Side-chain swaps in a nanobody designed against a Bacteroidota DSBA oxidoreductase

The starting design was a nanobody (VHH) that sat against its target, a DSBA oxidoreductase from Bacteroidota, using all three CDR loops and part of its framework. All structures and outcomes here are predictions from a structural model, plausible but not verified by experiment.

Starting design: EVQLVESGGGLVQPGGSLTLSCAASGFIGTFMVEAWYRQAPGKKRELVAFILGDGKTVYMDSVKGRFTISRDNAKNSVYLQMNSLRAEDTAVYYCAALPSNGAWFSWGQGTLVTVSS

Target: MSLKPAVSKTDHIQGKKDSDIVIVEYGDYQCPYCGAAYPVLKEMMKKYGSKIQFVFRNFPLSEMHQYARPAAIAAEAAALQGKFWEMHDAIYENQEYLSEAFLLELAEKLELDPHQFNTDIKKLEVATKIDSDFESGIMSGVNGTPSLFVNGRKFNGSPEDLLQLMSEIAK

This is the structural model for those sequences.
């Protein structure tokens, strides 16, 4: 299966914006496997991020994971204040403590405007972004989380295999 | 474990119609997602249509207006009504579903649709 849609301006992108290497993760903030992948992908971006365009798309398994959608909402609301990646990182680094109250604590620690944050978590555009990401995951053939795509093709290896691949390409 | 069995495939002339069925068993509960995918000979598998637990349907542009996905919860089945079939619709059609209490999609074994004069 190929990535659909391709990466666009509506995506959250870190690393090299015009890179020949584009990695997309479909993730669930409450998924233990996504939590385990996070430090490996963070190391990959630390070592090779100058050569990588990295994208995260939401795939909340919201019927199984009660805080997956609230966490996705918090990250997208933080994005409206320019702090998507800071909230994204804070959520995974504190995955075991997820609750709606804890997500508010993370927003405060990131110094988000609390009135704007409380307004933004209710916005249709935040919900629409998450739903669009989820539907794109279905279109792209996501079977579960995390799912990784490299240059629009599904990567069937582990996050560790992806890190190894990037190290070989960087040589 | 969810088991999915597709049926209703066959040979049909261009412009014809077929209804595919996918029966689910080995599962008590609801599905967050039910979907139809297809794989033409020598091609990668592609989405055709899906239906969400709340009833929202989504179709790929290539089939929009010709295909309809529907669900019968009493029969624990999902259907794909295919009208105005074209040669390009020739493929193995796969049913896939994500249970509400599951983290992974389950897949059927597929049913062949051949559109040929």
């Amino acid at each position: 299966m190929s990535l659909k849609p391709a990466v666009s301006k509506t995506d959250h992108i870190q690393g090299k914006k015009d890179s020949d290497i584009v990695i997309v993760e479909y993730g669930d903030y409450q998924c233990p496997y996504c939590g385990a992948a996070y430090p490996v992908l963070k190391e990959m971006m630390k070592k090779y991020g100058s050569k990588i365009q990295f994208v995260f798309r939401n795939f909340p398994l919201s019927e199984m994971h009660q805080y997956a959608r609230p966490a996705a909402i918090a990250a997208e609301a933080a994005a409206l204040q320019g702090k998507f990646w800071e909230m994204h990182d804070a959520i995974y680094e504190n995955q075991e403590y997820l609750s709606e109250a804890f997500l508010l604590e993370l927003a405060e620690k990131l110094e988000l405007d609390p009135h704007q944050f409380n307004t933004d978590i209710k916005k249709l555009e935040v919900a629409t972004k998450i739903d669009s990401d989820f539907e794109s995951g279905i279109m792209s053939g996501v079977n579960g989380t995390p799912s990784l795509f490299v240059n629009g093709r599904k990567f069937n290896g582990s996050p560790e295999d992806l890190l190894q691949l990037m190290s070989e390409i960087a040589k | 474990e969810v088991q999915l069995v597709e049926s209703g495939g066959g040979l049909v002339q261009p412009g014809g119609s077929l209804t595919l069925s996918c029966a689910a068993s080995g599962f008590i509960g609801t599905f967050m997602v039910e979907a139809w995918y297809r794989q033409a000979p020598g091609k990668k598998r592609e989405l055709v249509a899906f239906i969400l637990g709340d009833g929202k349907t989504v179709y790929m542009d290539s089939v929009k207006g010709r295909f309809t996905i529907s669900r019968d919860n009493a029969k624990n089945s999902v259907y794909l009504q295919m009208n105005s079939l074209r040669a390009e619709d020739t493929a193995v059609y796969y049913c896939a579903a994500l249970p509400s209490n599951g983290a992974w999609f389950s897949w059927g074994q597929g049913t062949l649709v051949t559109v040929s004069s």

Residues are numbered sequentially along each chain, not by an antibody scheme. The binder's CDR1, CDR2 and framework covered a target helix bearing Phe134, Glu135, Ile138 and Met139. CDR3 lay against target loops at Glu63 and Met64 and at Asn143 and Gly144, and CDR1 also reached Glu63. Each trial applied one or two swaps to the best binder so far, called the template, and was compared with it.

Trial 1 changed methionine 32 to asparagine in CDR1 and serine 100 to valine in CDR3, and the variant was predicted to bind far worse. Met32 had rested against target Glu63 and Phe134, while Ser100 had hydrogen-bonded to Glu63. Asparagine is shorter than methionine and valine has no hydroxyl, so either swap could have loosened this region, but the variant had no reliable pose to inspect.

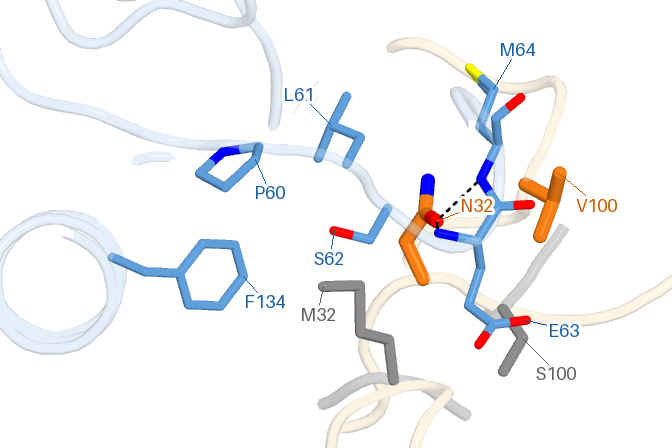
Methionine 32 to asparagine and serine 100 to valine, with old side chains in gray, new ones in orange and target residues, including Glu63 and Phe134, in blue. Throughout, dashed lines are the polar contacts of just the one model drawn; the description keeps to bonds found in a majority of the models.

In trial 2, phenylalanine 105 to methionine in CDR3 came out far behind in the prediction. Phe105 had lain against target Asn143, with a hydrogen bond joining their backbones. The variant could not be placed with confidence. Since methionine offers the same backbone groups, the loss suggested that the shape or rigidity of the ring mattered.

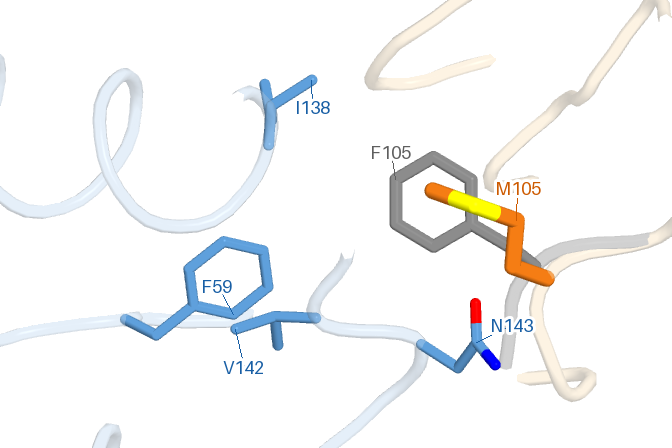
Phenylalanine 105 to methionine, laid onto the earlier design's pose beside target Phe59, Ile138, Val142 and Asn143.

Trial 3 combined glycine 102 to serine with alanine 103 to tyrosine, both in CDR3, and was predicted to bind better. Ala103 had touched only target Met64, whereas Tyr103 also reached Cys31, Pro32, Tyr33 and His65. Ser102 stayed at the margin, and binder Phe105 gained contact with target Val142. Fuller packing at position 103 was the likelier cause, although the swaps were not separated. Both entered the template.

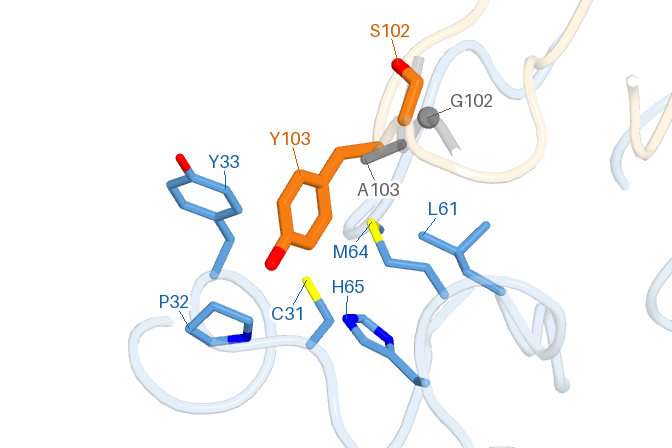
Glycine 102 to serine and alanine 103 to tyrosine, with target Cys31, Pro32, Tyr33, Met64 and His65.

Tyrosine 103 to phenylalanine and phenylalanine 105 to tyrosine put trial 4 far behind in the prediction. The pair removed a hydroxyl from the ring near target Tyr33 and His65 and added one to the ring against target Val142 and Asn143. No dependable pose emerged. Burying a polar group at position 105 may have been costly, but the other swap could not be excluded.

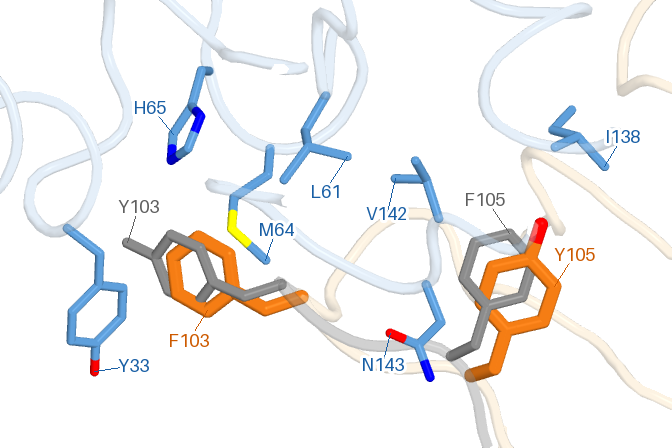
Tyrosine 103 to phenylalanine and phenylalanine 105 to tyrosine, with target Tyr33, His65, Val142 and Asn143.

Trial 5, valine 58 to lysine in CDR2 with tryptophan 104 to serine in CDR3, was predicted to bind worse. Lys58 formed a salt bridge with target Glu135, which valine had only grazed. However, Trp104 had covered target Tyr33, Gly144 and Thr145, and the small serine scarcely reached the surface. The lost aromatic packing probably outweighed the new charge pair.

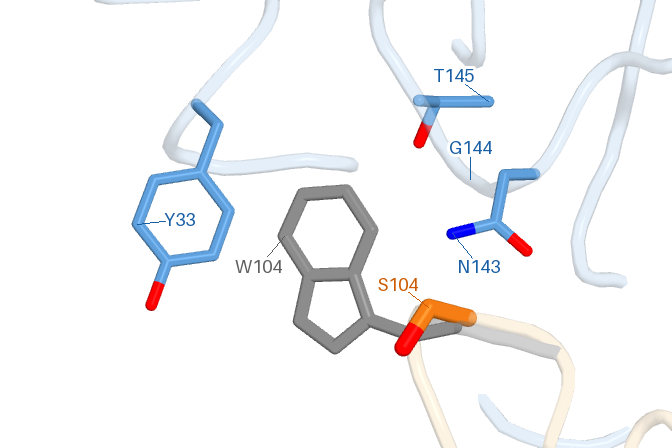
Tryptophan 104 to serine, with target Tyr33, Asn143, Gly144 and Thr145.

The single swap of trial 6, methionine 32 to glutamine, came out ahead in the prediction and was carried forward. Glutamine kept methionine's contacts with target Leu61, Glu63 and Phe134, and added hydrogen bonds to the backbone of Pro60 and Ser62 and to the Ser62 side chain. An amide on a chain of similar length apparently suited the loop's polar groups. Binder Thr30 also gained a hydrogen bond to target Glu63, and binder Leu47 met target Ile138.

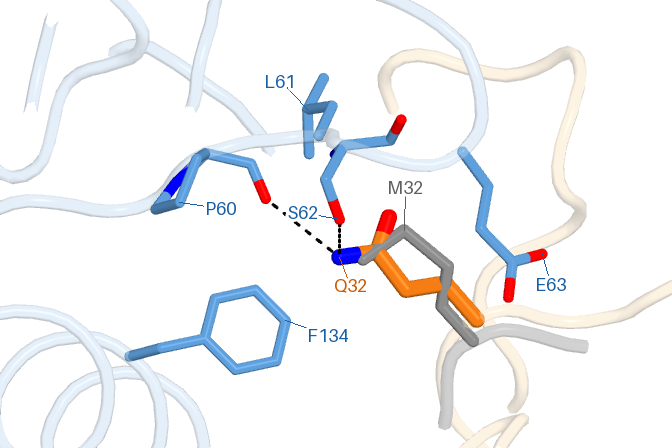
Methionine 32 to glutamine, with target Pro60, Leu61, Ser62, Glu63 and Phe134.

In trial 7, phenylalanine 50 to leucine in CDR2 and serine 100 to arginine gave a variant predicted to bind far worse. Phe50 had rested on target Glu135 and Ile138, and Ser100 on target Glu63. Although arginine could in principle pair with that glutamate, no trustworthy pose was found. Crowding at position 100 and reduced cover of the helix were both possible causes.

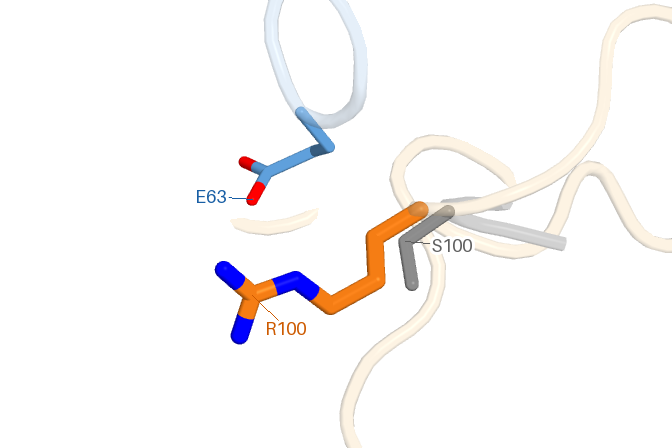
Serine 100 to arginine, beside target Glu63.

Trial 8 changed glutamine 32 to glutamate and came out far behind in the prediction. The residue lost its hydrogen bonds to the target's Pro60 backbone and Ser62 side chain, left Phe134, and bonded instead to the backbone from Ser62 to Met64. Glutamate has nearly the shape of glutamine, but when charged its side chain cannot donate hydrogen bonds. That difference, along with a negative charge near target Glu63, probably explained the loss.

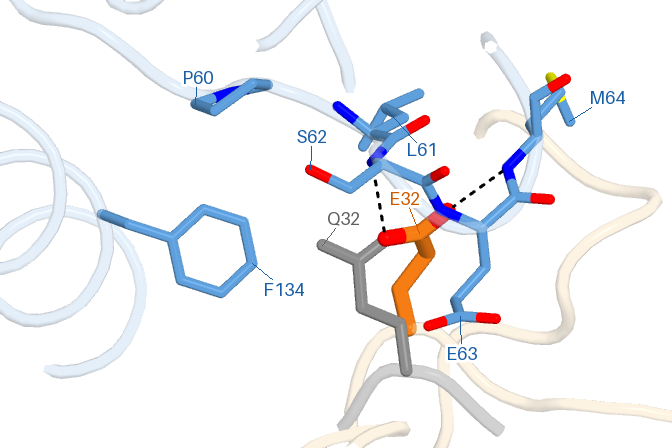
Glutamine 32 to glutamate, with target Pro60 through Met64 and Phe134.

With serine 100 to tyrosine and tyrosine 103 to glutamine, the variant of trial 9 was predicted to bind far worse. Tyr100 stayed against target Glu63 and gained a backbone hydrogen bond with Met64, but Gln103 retained only Tyr33 from the broad target patch that tyrosine had covered. Binder Met60 and Phe105 also parted from target Met139 and Val142, respectively. The added bond seemed a poor exchange for this packing.

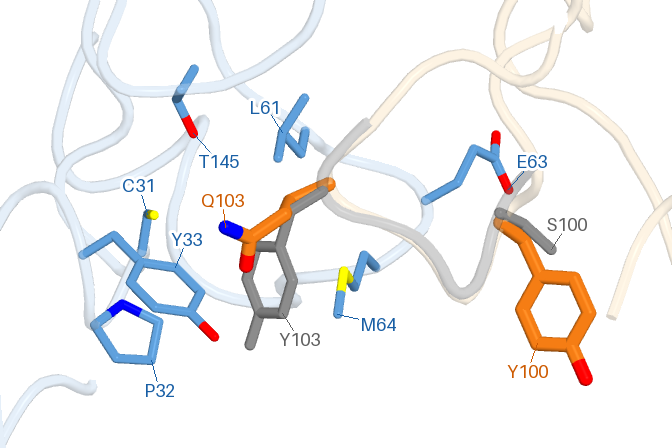
Serine 100 to tyrosine and tyrosine 103 to glutamine, with target Cys31, Pro32, Tyr33, Glu63 and Met64.

Trial 10 paired isoleucine 28 to threonine in CDR1 with tyrosine 103 to valine and came out about level in the prediction, so the template was kept. Neither residue at position 28 made lasting contact with the target. Val103 held target Tyr33, Leu61 and Met64 while giving up Cys31, Pro32 and His65, which suggested that the hydrophobic contacts it retained supplied much of this position's value.

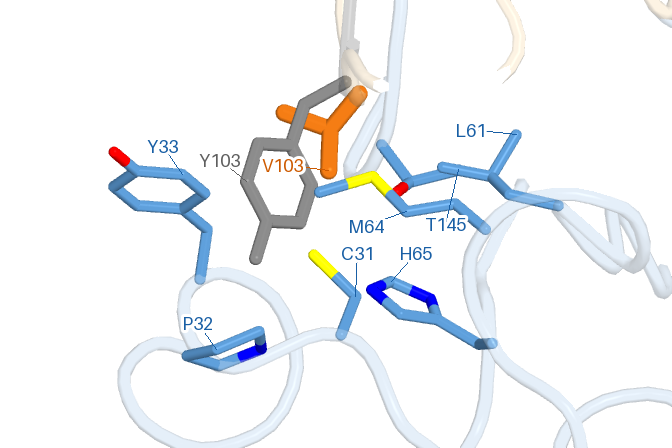
Tyrosine 103 to valine, with target Cys31, Pro32, Tyr33, Leu61, Met64 and His65.

Tyrosine 103 to histidine, in trial 11, was predicted to bind about as well as the template and was not adopted. The smaller ring touched the same target residues as tyrosine and added a hydrogen bond to target His65. That bond brought no evident gain, perhaps because it only replaced bonds to water.

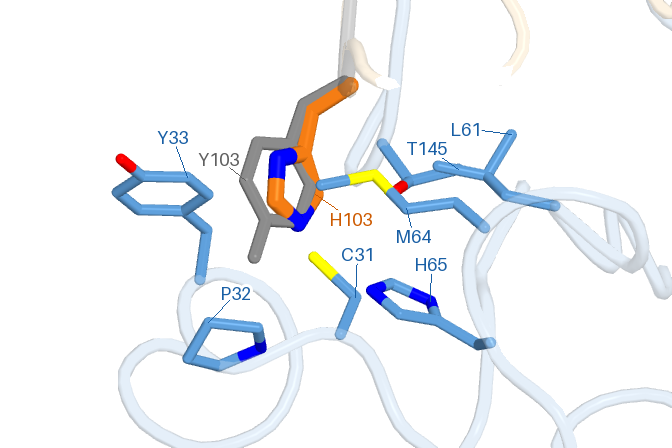
Tyrosine 103 to histidine, with target Tyr33, Leu61, Met64 and His65.

In trial 12, leucine 98 to isoleucine in CDR3 came out far behind in the prediction. Both residues merely brushed target Phe59 and Leu61, so their own contacts did not explain the result. Elsewhere some contacts formed, but binder Gln32 lost its bond to the target's Ser62 side chain, binder Val33 left target Phe134, and binder Tyr37 lost its bond to the target's Ile138 backbone. Branching closer to the backbone may have altered how the nanobody was seated.

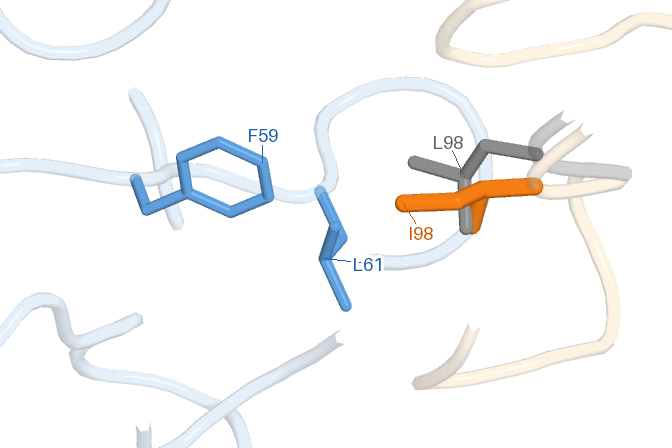
Leucine 98 to isoleucine, with target Phe59 and Leu61.

Trial 13 changed serine 102 to glutamine and phenylalanine 105 to isoleucine, and the variant was predicted to bind far worse. Position 102 remained peripheral. Ile105 kept the backbone hydrogen bond with target Asn143 but no longer reached Phe59 or Val142, and binder Trp104 came off target Gly144. As in trial 2, the result pointed to a need for the phenyl ring, though here a second swap was present.

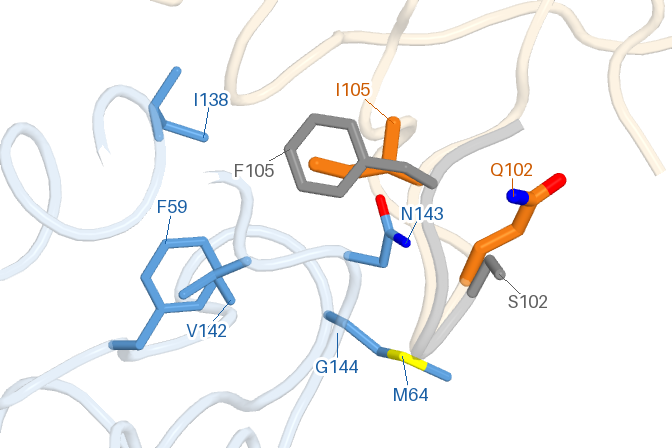
Serine 102 to glutamine and phenylalanine 105 to isoleucine, with target Phe59, Met64, Val142 and Asn143.

Glutamine 32 to leucine, together with asparagine 101 to methionine in CDR3, left trial 14 far behind in the prediction. Leu32 still lay against target Leu61, Glu63 and Phe134 but made none of glutamine's hydrogen bonds. Met101 settled on target Met64, which asparagine had hardly reached, and binder Ser100 gained a backbone bond to the same residue. These additions apparently could not make up for the missing amide at position 32.

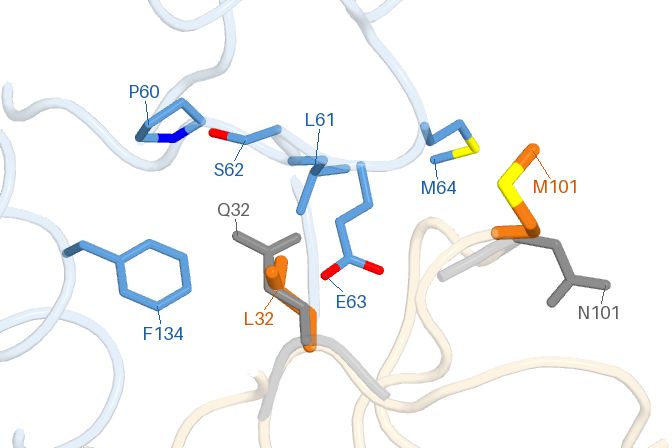
Glutamine 32 to leucine and asparagine 101 to methionine, with target Pro60 through Met64 and Phe134.

Trial 15, glutamine 32 to tyrosine, was predicted to bind far worse. Tyrosine bonded to the target backbone at Leu61, Glu63 and Met64 instead of Pro60 and Ser62, and lost Phe134. Although new packing appeared elsewhere, binder Thr30 and Tyr37 lost their hydrogen bonds and binder Val33 left target Phe134. The bulky ring probably fitted only by displacing its neighbours.

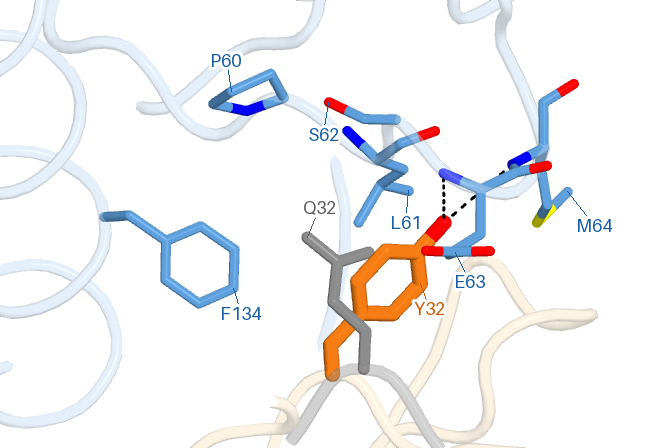
Glutamine 32 to tyrosine, with target Pro60 through Met64 and Phe134.

In trial 16, glycine 53 to serine and threonine 57 to isoleucine, both in CDR2, came out ahead in the prediction and joined the template. Gly53 had only skimmed target Glu63, whereas serine hydrogen-bonded to it, and binder Gln32 gained a bond to that residue's backbone. Position 57 had no persistent target contact before or after. A small hydroxyl donor beside a carboxylate was the likelier source of the gain, though neither swap was tested alone.

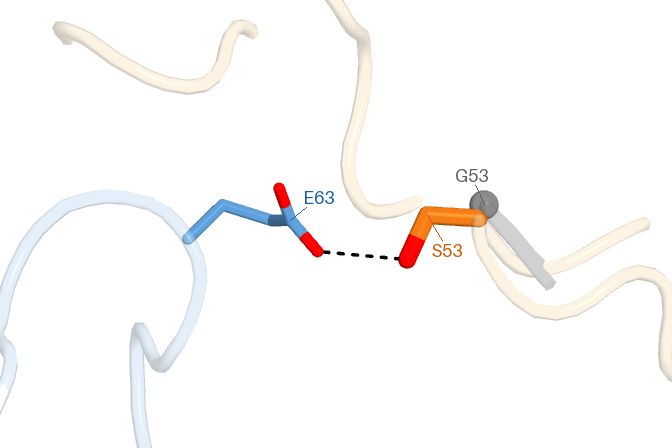
Glycine 53 to serine, beside target Glu63.

Trial 17 combined glutamine 32 to asparagine with valine 58 to tyrosine and was predicted to bind far worse. Asn32 kept bonds to the target backbone at Ser62 and Glu63 but lost Pro60, the Ser62 side chain and Phe134. Tyr58 gained packing against target Met139, while binder Tyr103 left target Leu61. The shorter amide seemed unable to span the site, although Tyr58 may have contributed to the loss.

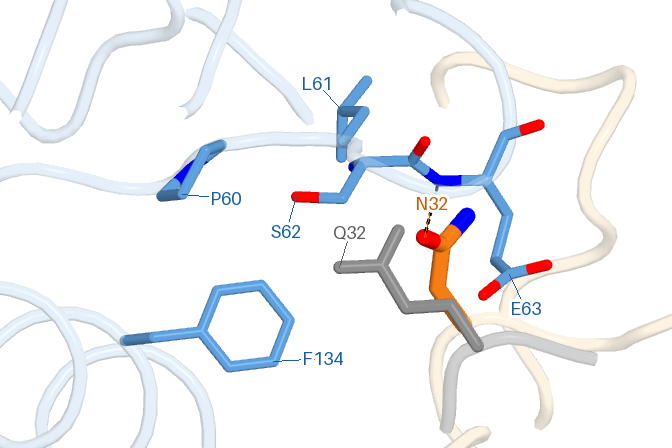
Glutamine 32 to asparagine, with target Pro60, Leu61, Ser62, Glu63 and Phe134.

In trial 18, phenylalanine 50 to leucine and tryptophan 104 to asparagine came out far behind in the prediction. Leu50 held target Ile138 but lost Glu135, and Asn104 made only glancing contact with target Asn143 and Gly144, where tryptophan had rested on the glycine. Each swap removed an aromatic surface from the interface, and their shares in the result could not be separated.

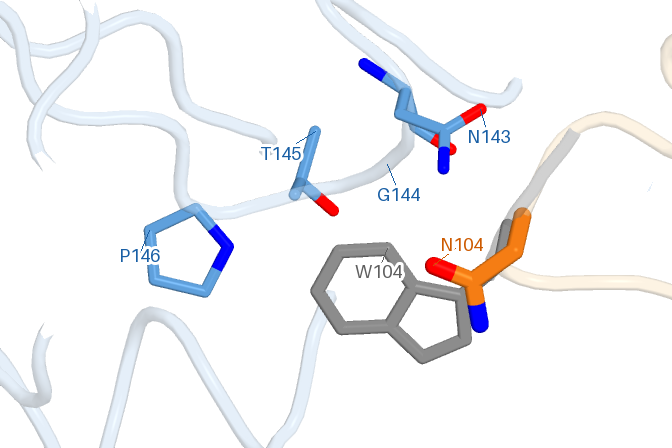
Tryptophan 104 to asparagine, with target Asn143, Gly144, Thr145 and Pro146.

The best design overall was that of trial 16, which was predicted to bind far better than the starting design and had a confidently modelled interface. It carried methionine 32 to glutamine, glycine 53 to serine, threonine 57 to isoleucine, glycine 102 to serine and alanine 103 to tyrosine.

Final design: EVQLVESGGGLVQPGGSLTLSCAASGFIGTFQVEAWYRQAPGKKRELVAFILSDGKIVYMDSVKGRFTISRDNAKNSVYLQMNSLRAEDTAVYYCAALPSNSYWFSWGQGTLVTVSS

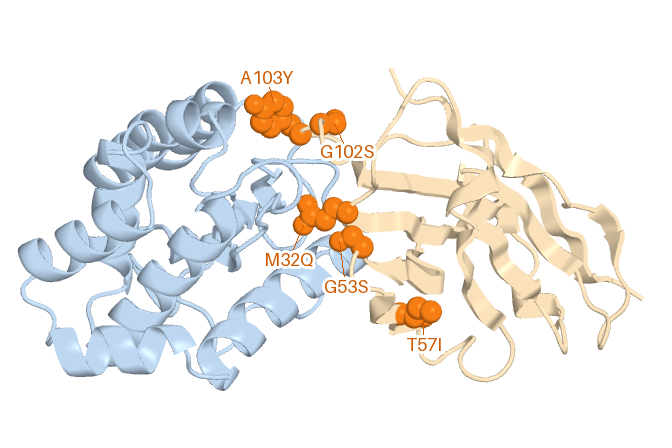
The whole final complex, with the target in pale blue, the binder in pale orange and the side chains that differ from the start as orange spheres.

Against this target, the predictions favored neutral hydrogen-bonding groups facing the loop from Pro60 to Glu63. Glutamine at binder position 32 was the clearest case, with Thr30 and Ser53 supplying hydroxyls near target Glu63. Binder position 103 appeared to need a side chain able to cover target Tyr33, Leu61 and Met64, and tyrosine, histidine and valine served about equally. The predictions also favored phenylalanine at binder position 105, against target Phe59 and Asn143. On the weaker evidence of paired swaps, they favored keeping Trp104 over target Gly144, Phe50 on the target helix and a small serine at position 100.

The changes to avoid, by the same predictions, were an acidic or bulky residue at binder position 32, and probably a shorter or purely nonpolar one, along with removal of the rings at 50, 104 and 105. Leu98 was best retained even though it hardly met the target. New hydrogen bonds or salt bridges were not enough on their own, and the variants that came out ahead in the prediction added contacts while preserving the existing packing.